Designing a nanobody against MraZ

The target is the transcriptional regulator MraZ from Chloroflexota.

Target sequence: MYFFGTFEHSIDERGRLAIPARYRRAFVDGGVLRPSPDGALELYTQQSFDSEATRRLESGNGNRERSSRRTRRSFLHDAYSVELDKQGRILIPQILRENGSLENRCTLVGCGDYVEIWDPNLWENELTSIPQDE

Starting nanobody, numbered sequentially along its chain: AVQLQASGGGFVQPGGSLRLSCAASGFTSSIHQAGWFRQAPGKEREFVSYIRWPRGRTYYEDSVKGRFTISRDNSKNTVYLQMNSLRAEDTATYYCAAEFRDLTTGEFQIYWGQGTQVTVSS

Modelled complex:
């Protein structure tokens, strides 16, 4: 199962977001939402979340296991479990909607093994950004 | 019409390397994201790697991280996949895909290339 492509969807007044129909099978056993440093939300399957958490532990610089565990712990502490409802929607917790500046519309961007959820204005800025030296 | 041409597949022994190319033509808008996908016989198509414009952010499926590198050459409208340390489980038909944004309508469109076969024999 893979996520590729861009979709524009609405968030209802209760904070529910419809997942594109072609992606819903990937989330039948739930998913994980967390904030991105870029201001978007990241939506993972359980498998891709576990893989990313493991990868962050392994990419801790040097042999500093305490630093690697701290990085993994931070990644896990920002995460919220979500489940599809009968209409194929997930509830986005209010704290995550605030962190992502999400109101009533969003852009979903497939990123291979996970999905990004963007405020449409922030997404337009991302499309037009000049890369910074990092 | 937009066309994607994938090439560079072949037969290689385990531990070997291949470089795939995906050349885009026939478009009047710019690519904003592109990726490589693969499908083995009897299996579903799976994500391999993806790159996004303008910043060039890259993403990799877990089993290829550290072995495969996606890159782009904007002057040639071409995306590459450098595949190192190949394993038998990498055997598949590899497809490239690109998403373009129509600047008039704002709609996103995905185009798929024809596959190129990669065979890694153990």
């Amino acid at each position: 199962m893979y996520f590729f492509g861009t979709f524009e969807h609405s968030i209802d007044e209760r904070g529910r977001l419809a997942i594109p129909a072609r992606y819903r099978r990937a989330f039948v056993d739930g998913g994980v939402l967390r904030p991105s440093p870029d201001g978007a939300l990241e939506l993972y399957t359980q498998q891709s979340f576990d893989s990313e958490a493991t990868r962050r532990l392994e990419s801790g610089n040097g042999n500093r296991e305490r630093s690697s565990r701290r990085t993994r712990r931070s990644f896990l502490h920002d995460a919220y479990s979500v489940e599809l409802d009968k209409q194929g929607r997930i509830l986005i917790p209010q704290i995550l909607r605030e962190n992502g500046s999400l109101e009533n519309r969003c852009t979903l961007v497939g990123c291979g093994d996970y999905v990004e959820i963007w405020d449409p204005n922030l997404w337009e800025n991302e499309l037009t950004s000049i890369p910074q030296d990092e | 019409a937009v066309q994607l041409q994938a090439s560079g597949g072949g037969f290689v022994q385990p531990g070997g390397s291949l470089r795939l190319s995906c050349a885009a033509s026939g478009f009047t808008s710019s690519i904003h994201q592109a990726g490589w996908f693969r499908q083995a016989p009897g299996k579903e198509r799976e994500f391999v790697s993806y790159i996004r414009w303008p910043r060039g952010r890259t993403y990799y499926e877990d089993s290829v991280k550290g072995r495969f590198t996606i890159s782009r050459d904007n002057s040639k409208n071409t995306v590459y996949l450098q595949m190192n340390s190949l394993r038998a489980e990498d055997t598949a038909t590899y497809y490239c895909a690109a998403e373009f944004r129509d600047l008039t309508t704002g709609e996103f469109q995905i185009y798929w290339g024809q596959g190129t076969q990669v065979t890694v024999s153990s």

Every structure and outcome here is computed, and none comes from a binding measurement.

Q: What does serine in place of Gly35, in the binder's CDR1, do?

A: Computed binding is about the same, and the edit is not kept. Serine, like glycine, only grazes target Phe4. Elsewhere the binder trades some packing for hydrogen bonds, with no net benefit.

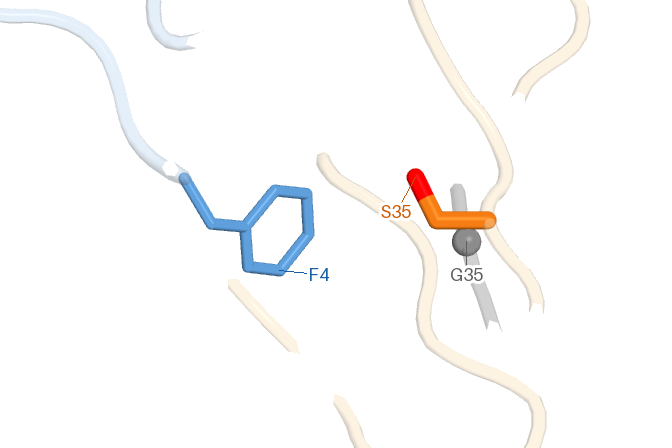
Serine (orange) in place of binder Gly35 (gray), with target Phe4 (blue). Each close-up shows one of several predicted models, with close polar atoms joined by dashes; the text goes by what most predictions agree on, which may be fewer bonds.

Q: How does leucine in place of Arg52, in CDR2, fare?

A: It gives a poorer predicted binder, so arginine stays. Arg52 forms a salt bridge with target Glu116 and rests against target Trp123. The shorter, uncharged leucine loses the bridge and hardly reaches the tryptophan, which probably explains the decline.

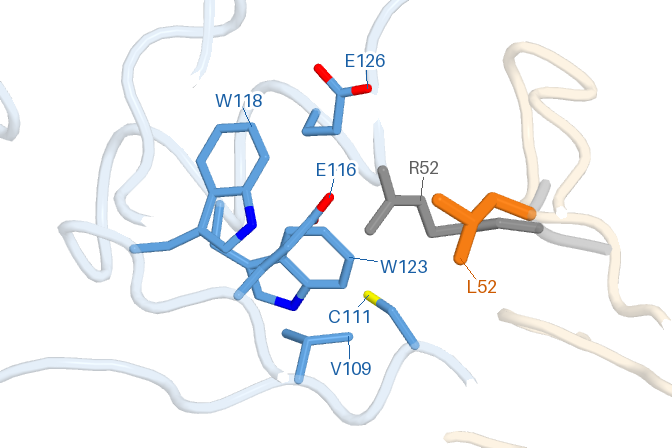
Leucine in place of binder Arg52, with target Glu116, Trp123 and Glu126.

Q: What about aspartate in place of Gly35?

A: Computed binding goes down, and glycine stays. Aspartate presses against target Phe4, which glycine only brushes, while binder Gln33 loses its contact with that ring. Since neutral serine is tolerated, the likely cost is putting a charge against a nonpolar surface.

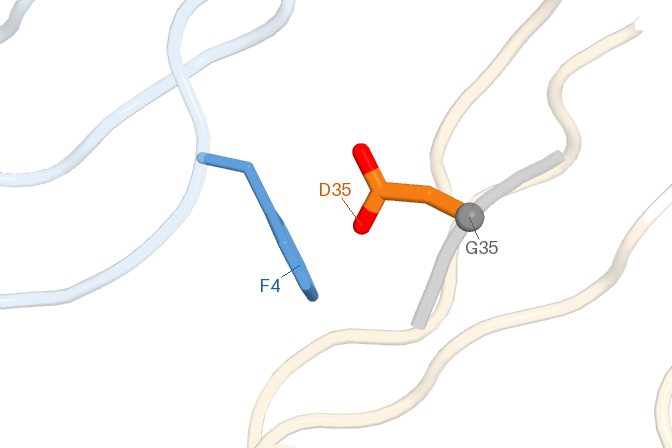
Aspartate in place of binder Gly35, with target Phe4.

Q: What follows from tyrosine in place of Phe108, in CDR3?

A: The variant outperforms the starting design in silico and becomes the best design so far. The ring still lies against target Thr6, and tyrosine adds a hydrogen bond to target Trp123. Its hydroxyl seems to supply a polar contact without sacrificing packing.

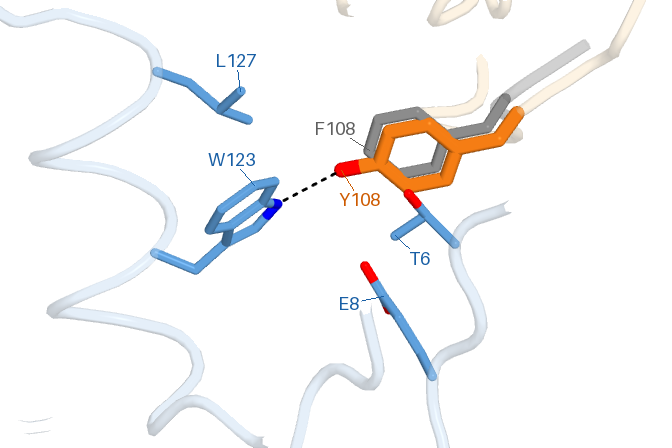
Tyrosine in place of binder Phe108, with target Thr6 and Trp123.

Q: What happens with asparagine in place of Arg57, in CDR2, together with leucine in place of Tyr108?

A: The pair underperforms the best design so far in silico and is dropped. Arg57 forms salt bridges with target Asp38 and Glu116, whereas asparagine finds no lasting partner. Leucine gives up the contacts with target Thr6 and Trp123 and merely skims target Leu127. Either loss could matter, and this trial cannot separate them.

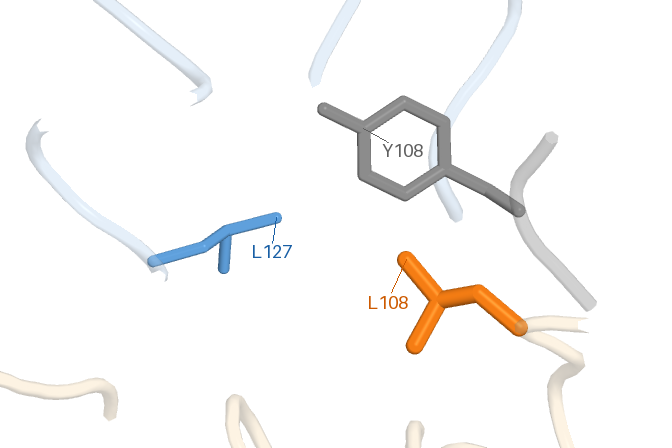
Leucine in place of binder Tyr108, with target Leu127 and the old binder overlaid on the new pose.

Q: How does methionine in place of Glu99, in CDR3, affect the design?

A: Computed binding goes down sharply, so glutamate stays. Glu99 sits against target Gly5 and Thr6 and hydrogen-bonds to both the backbone and side chain of Thr6. Methionine retains only the Gly5 contact, and binder His32 also loses its hydrogen bond to Thr6. This spot appears to need a strong hydrogen-bond acceptor.

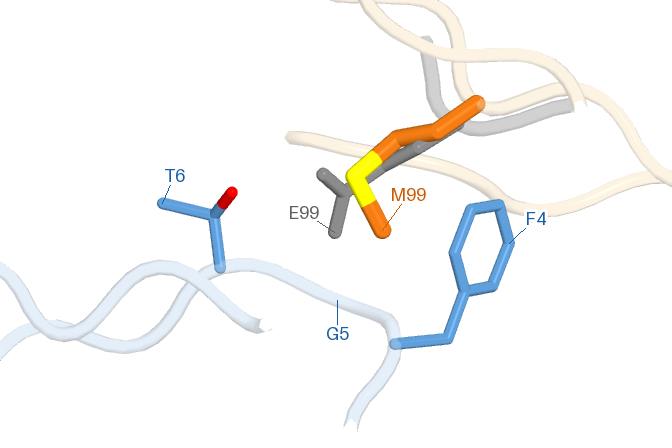
Methionine in place of binder Glu99, with target Phe4, Gly5 and Thr6.

Q: What comes of glycine in place of Gln33, in CDR1, plus alanine in place of Pro54, in CDR2?

A: The result is a better predicted binder, and both edits are carried forward. Glycine gives up glutamine's contact with target Phe4. Alanine touches target Ser129 where proline touched Leu127, and binder Phe47 gains contact with target Asp113. Smaller, more flexible residues may help the loops settle, but neither edit can be credited alone.

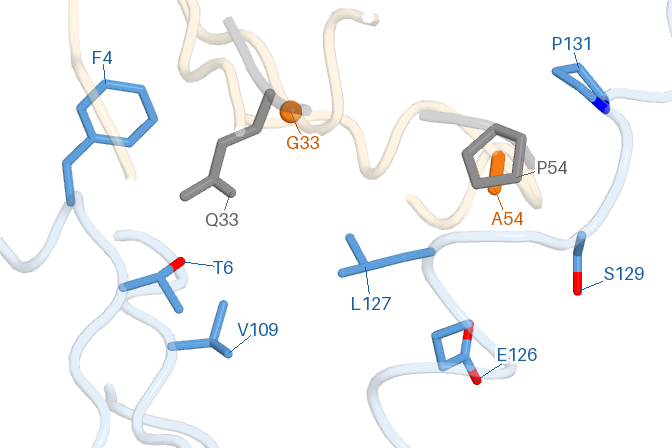
Glycine and alanine in place of binder Gln33 and Pro54, with target Phe4, Leu127 and Ser129.

Q: What do phenylalanine in place of Tyr108 and proline in place of Ile110, both in CDR3, do together?

A: They make a far poorer predicted binder and are discarded. Phenylalanine keeps the contact with target Thr6 but cannot hydrogen-bond to Trp123, undoing the earlier gain. Proline meets target Phe4 as isoleucine does, so any further cost may come from its constrained backbone.

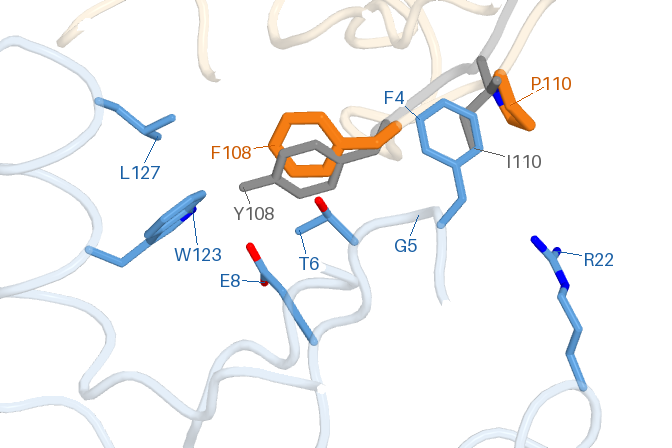
Phenylalanine and proline in place of binder Tyr108 and Ile110, with target Phe4, Thr6 and Trp123.

Q: How does aspartate in place of Gly33 fare?

A: It underperforms in silico, and glycine stays. Glycine has no persistent target contact, while aspartate lies against target Phe4. As at binder position 35, a carboxylate probably sheds water beside this ring without gaining a compensating partner.

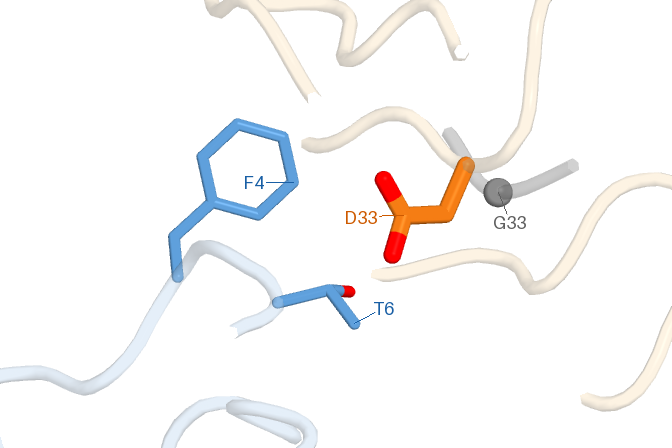
Aspartate in place of binder Gly33, with target Phe4 and Thr6.

Q: What happens with methionine in place of Ala34, in CDR1, and proline in place of Ala54?

A: Computed binding goes down, and neither edit is kept. Position 34 makes no stable target contact before or after, and proline exchanges target Ser129 for Leu127. Binder Tyr50 and Glu99 lose their packing against target Cys111 and Thr6, respectively, suggesting a wider shift.

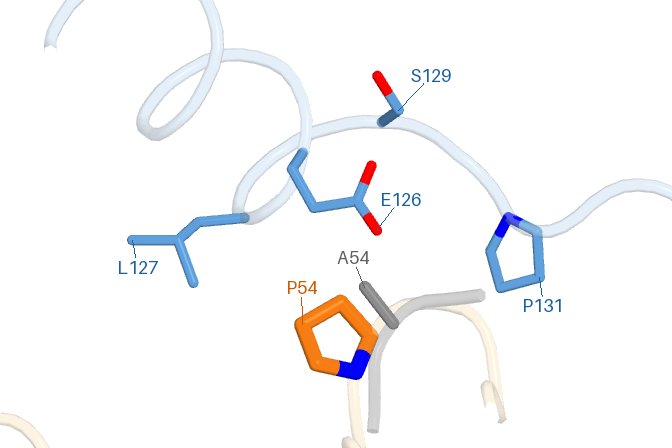
Proline in place of binder Ala54, with target Leu127 and Ser129.

Q: What does methionine in place of Ala34 do alone?

A: It gives a far poorer predicted binder, so alanine stays. Neither residue engages the target, so direct contacts do not explain this. The same Tyr50 and Glu99 packing is lost, and binder Asp62 again approaches the like-charged target Asp113. The larger side chain may distort the nanobody itself, which could also account for the previous trial.

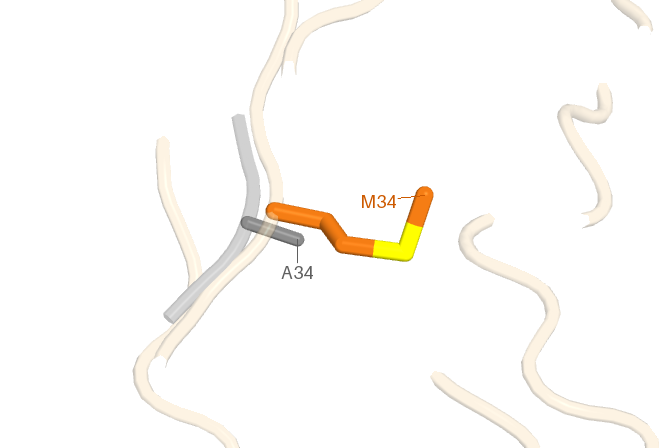
Methionine in place of binder Ala34, with no target residue near enough to draw.

Q: What follows from arginine in place of Tyr59, in CDR2?

A: Computed binding goes up, and the edit joins the best design so far. Tyrosine contacts target Cys111 and Tyr114 and hydrogen-bonds to Glu116. Arginine keeps the Tyr114 contact and forms a salt bridge with target Asp113, while binder Arg57 gains one with target Glu42. Matching this acidic patch apparently outweighs the new charge's closeness to target Arg55.

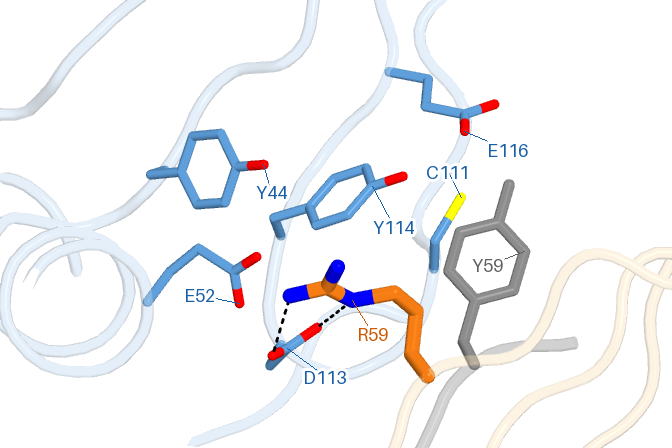
Arginine in place of binder Tyr59, with target Cys111, Asp113, Tyr114 and Glu116.

Q: What comes of glutamine in place of Arg52 with phenylalanine in place of Arg57?

A: The variant underperforms in silico, and both arginines stay. Glutamine still touches target Trp123, and phenylalanine lies against target Cys111 and Tyr114. However, the salt bridges from these positions to target Asp38, Glu42, Glu116 and Glu126 vanish. Neutral packing seems a poor substitute, though each edit's share is unknown.

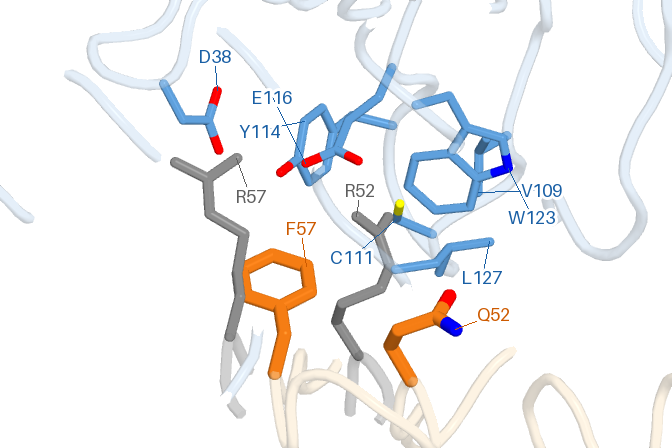
Glutamine and phenylalanine in place of binder Arg52 and Arg57, with target Asp38, Tyr114, Glu116 and Trp123.

Q: How do tyrosine in place of Ala54 and histidine in place of Arg55, both in the binder's CDR2, fare?

A: Computed binding falls steeply, and the pair is dropped. Both original residues contact target Glu126, the arginine through a salt bridge. The variant cannot be placed reliably on the target, so its contacts are unknown. Added bulk and lost charge are only possible explanations.

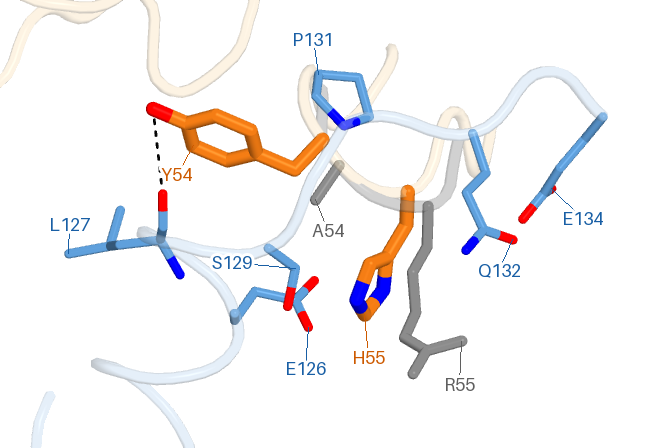
Tyrosine and histidine in place of binder Ala54 and Arg55, with target Glu126, Leu127 and Ser129.

Q: What does isoleucine in place of Tyr50, in CDR2, do?

A: It makes a poorer predicted binder, so tyrosine stays. Both residues touch target Phe4 and Cys111, but binder Arg57 loses its links to target Glu42 and Tyr114 while gaining one to Glu126. Binder Trp53 also leaves target Pro131. The tyrosine may help position its neighbours.

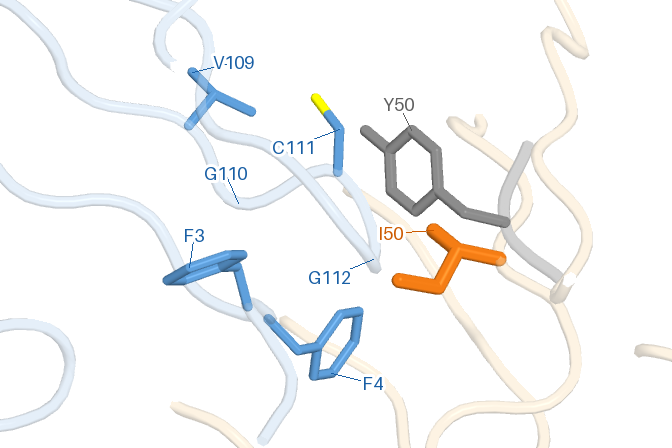
Isoleucine in place of binder Tyr50, with target Phe4 and Cys111.

Q: What about lysine in place of Arg57?

A: Computed binding is essentially unchanged, and arginine is retained. Lysine reproduces the salt bridges to target Asp38, Glu42 and Glu116 and the hydrogen bond to target Tyr114. A long, positive side chain appears to be what counts here.

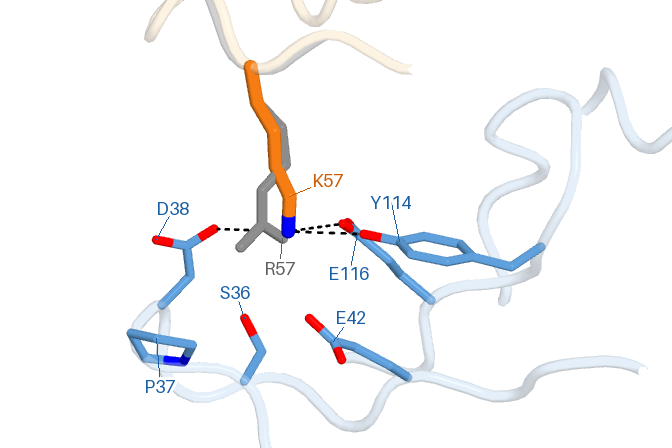
Lysine in place of binder Arg57, with target Asp38, Glu42, Tyr114 and Glu116.

The best design overall carries glycine in place of Gln33, alanine in place of Pro54, arginine in place of Tyr59 and tyrosine in place of Phe108. It is a far better predicted binder than the start, with a confidently modelled interface.

Final sequence: AVQLQASGGGFVQPGGSLRLSCAASGFTSSIHGAGWFRQAPGKEREFVSYIRWARGRTRYEDSVKGRFTISRDNSKNTVYLQMNSLRAEDTATYYCAAEFRDLTTGEYQIYWGQGTQVTVSS

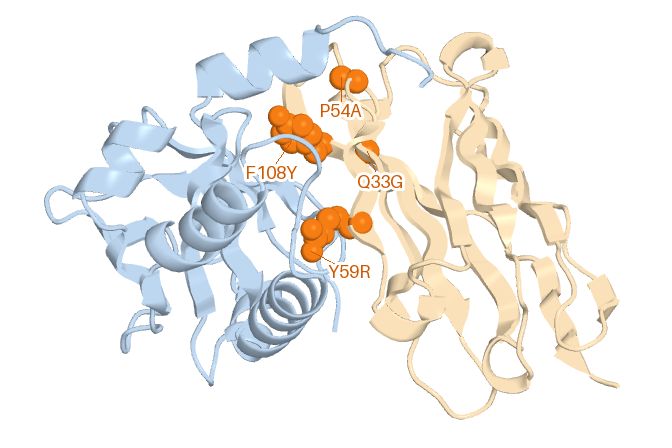
The final complex, with the target pale blue, the binder pale orange and the changed side chains as orange spheres.

Against MraZ, the predictions favor a positively charged CDR2. Binder arginines 52, 55, 57 and 59 meet the acidic surface formed by target Asp38, Glu42, Asp113, Glu116 and Glu126, and lysine serves about equally at 57. In CDR3, they favor Glu99 for hydrogen bonding to target Thr6, and Tyr108 for combining ring packing with a hydrogen bond to target Trp123. Binder Phe37, Phe47, Tyr50 and Ile110 provide aromatic and nonpolar cover for the patch around target Tyr2 and Phe4, with tyrosine preferred to isoleucine at 50.

The predictions also favor small residues at binder positions 33 to 35. They argue against aspartate beside target Phe4, methionine at binder position 34 or 99, and removing positive charge from CDR2. Proline at 110 and tyrosine at 54 deserve caution too, although each appears only alongside another edit.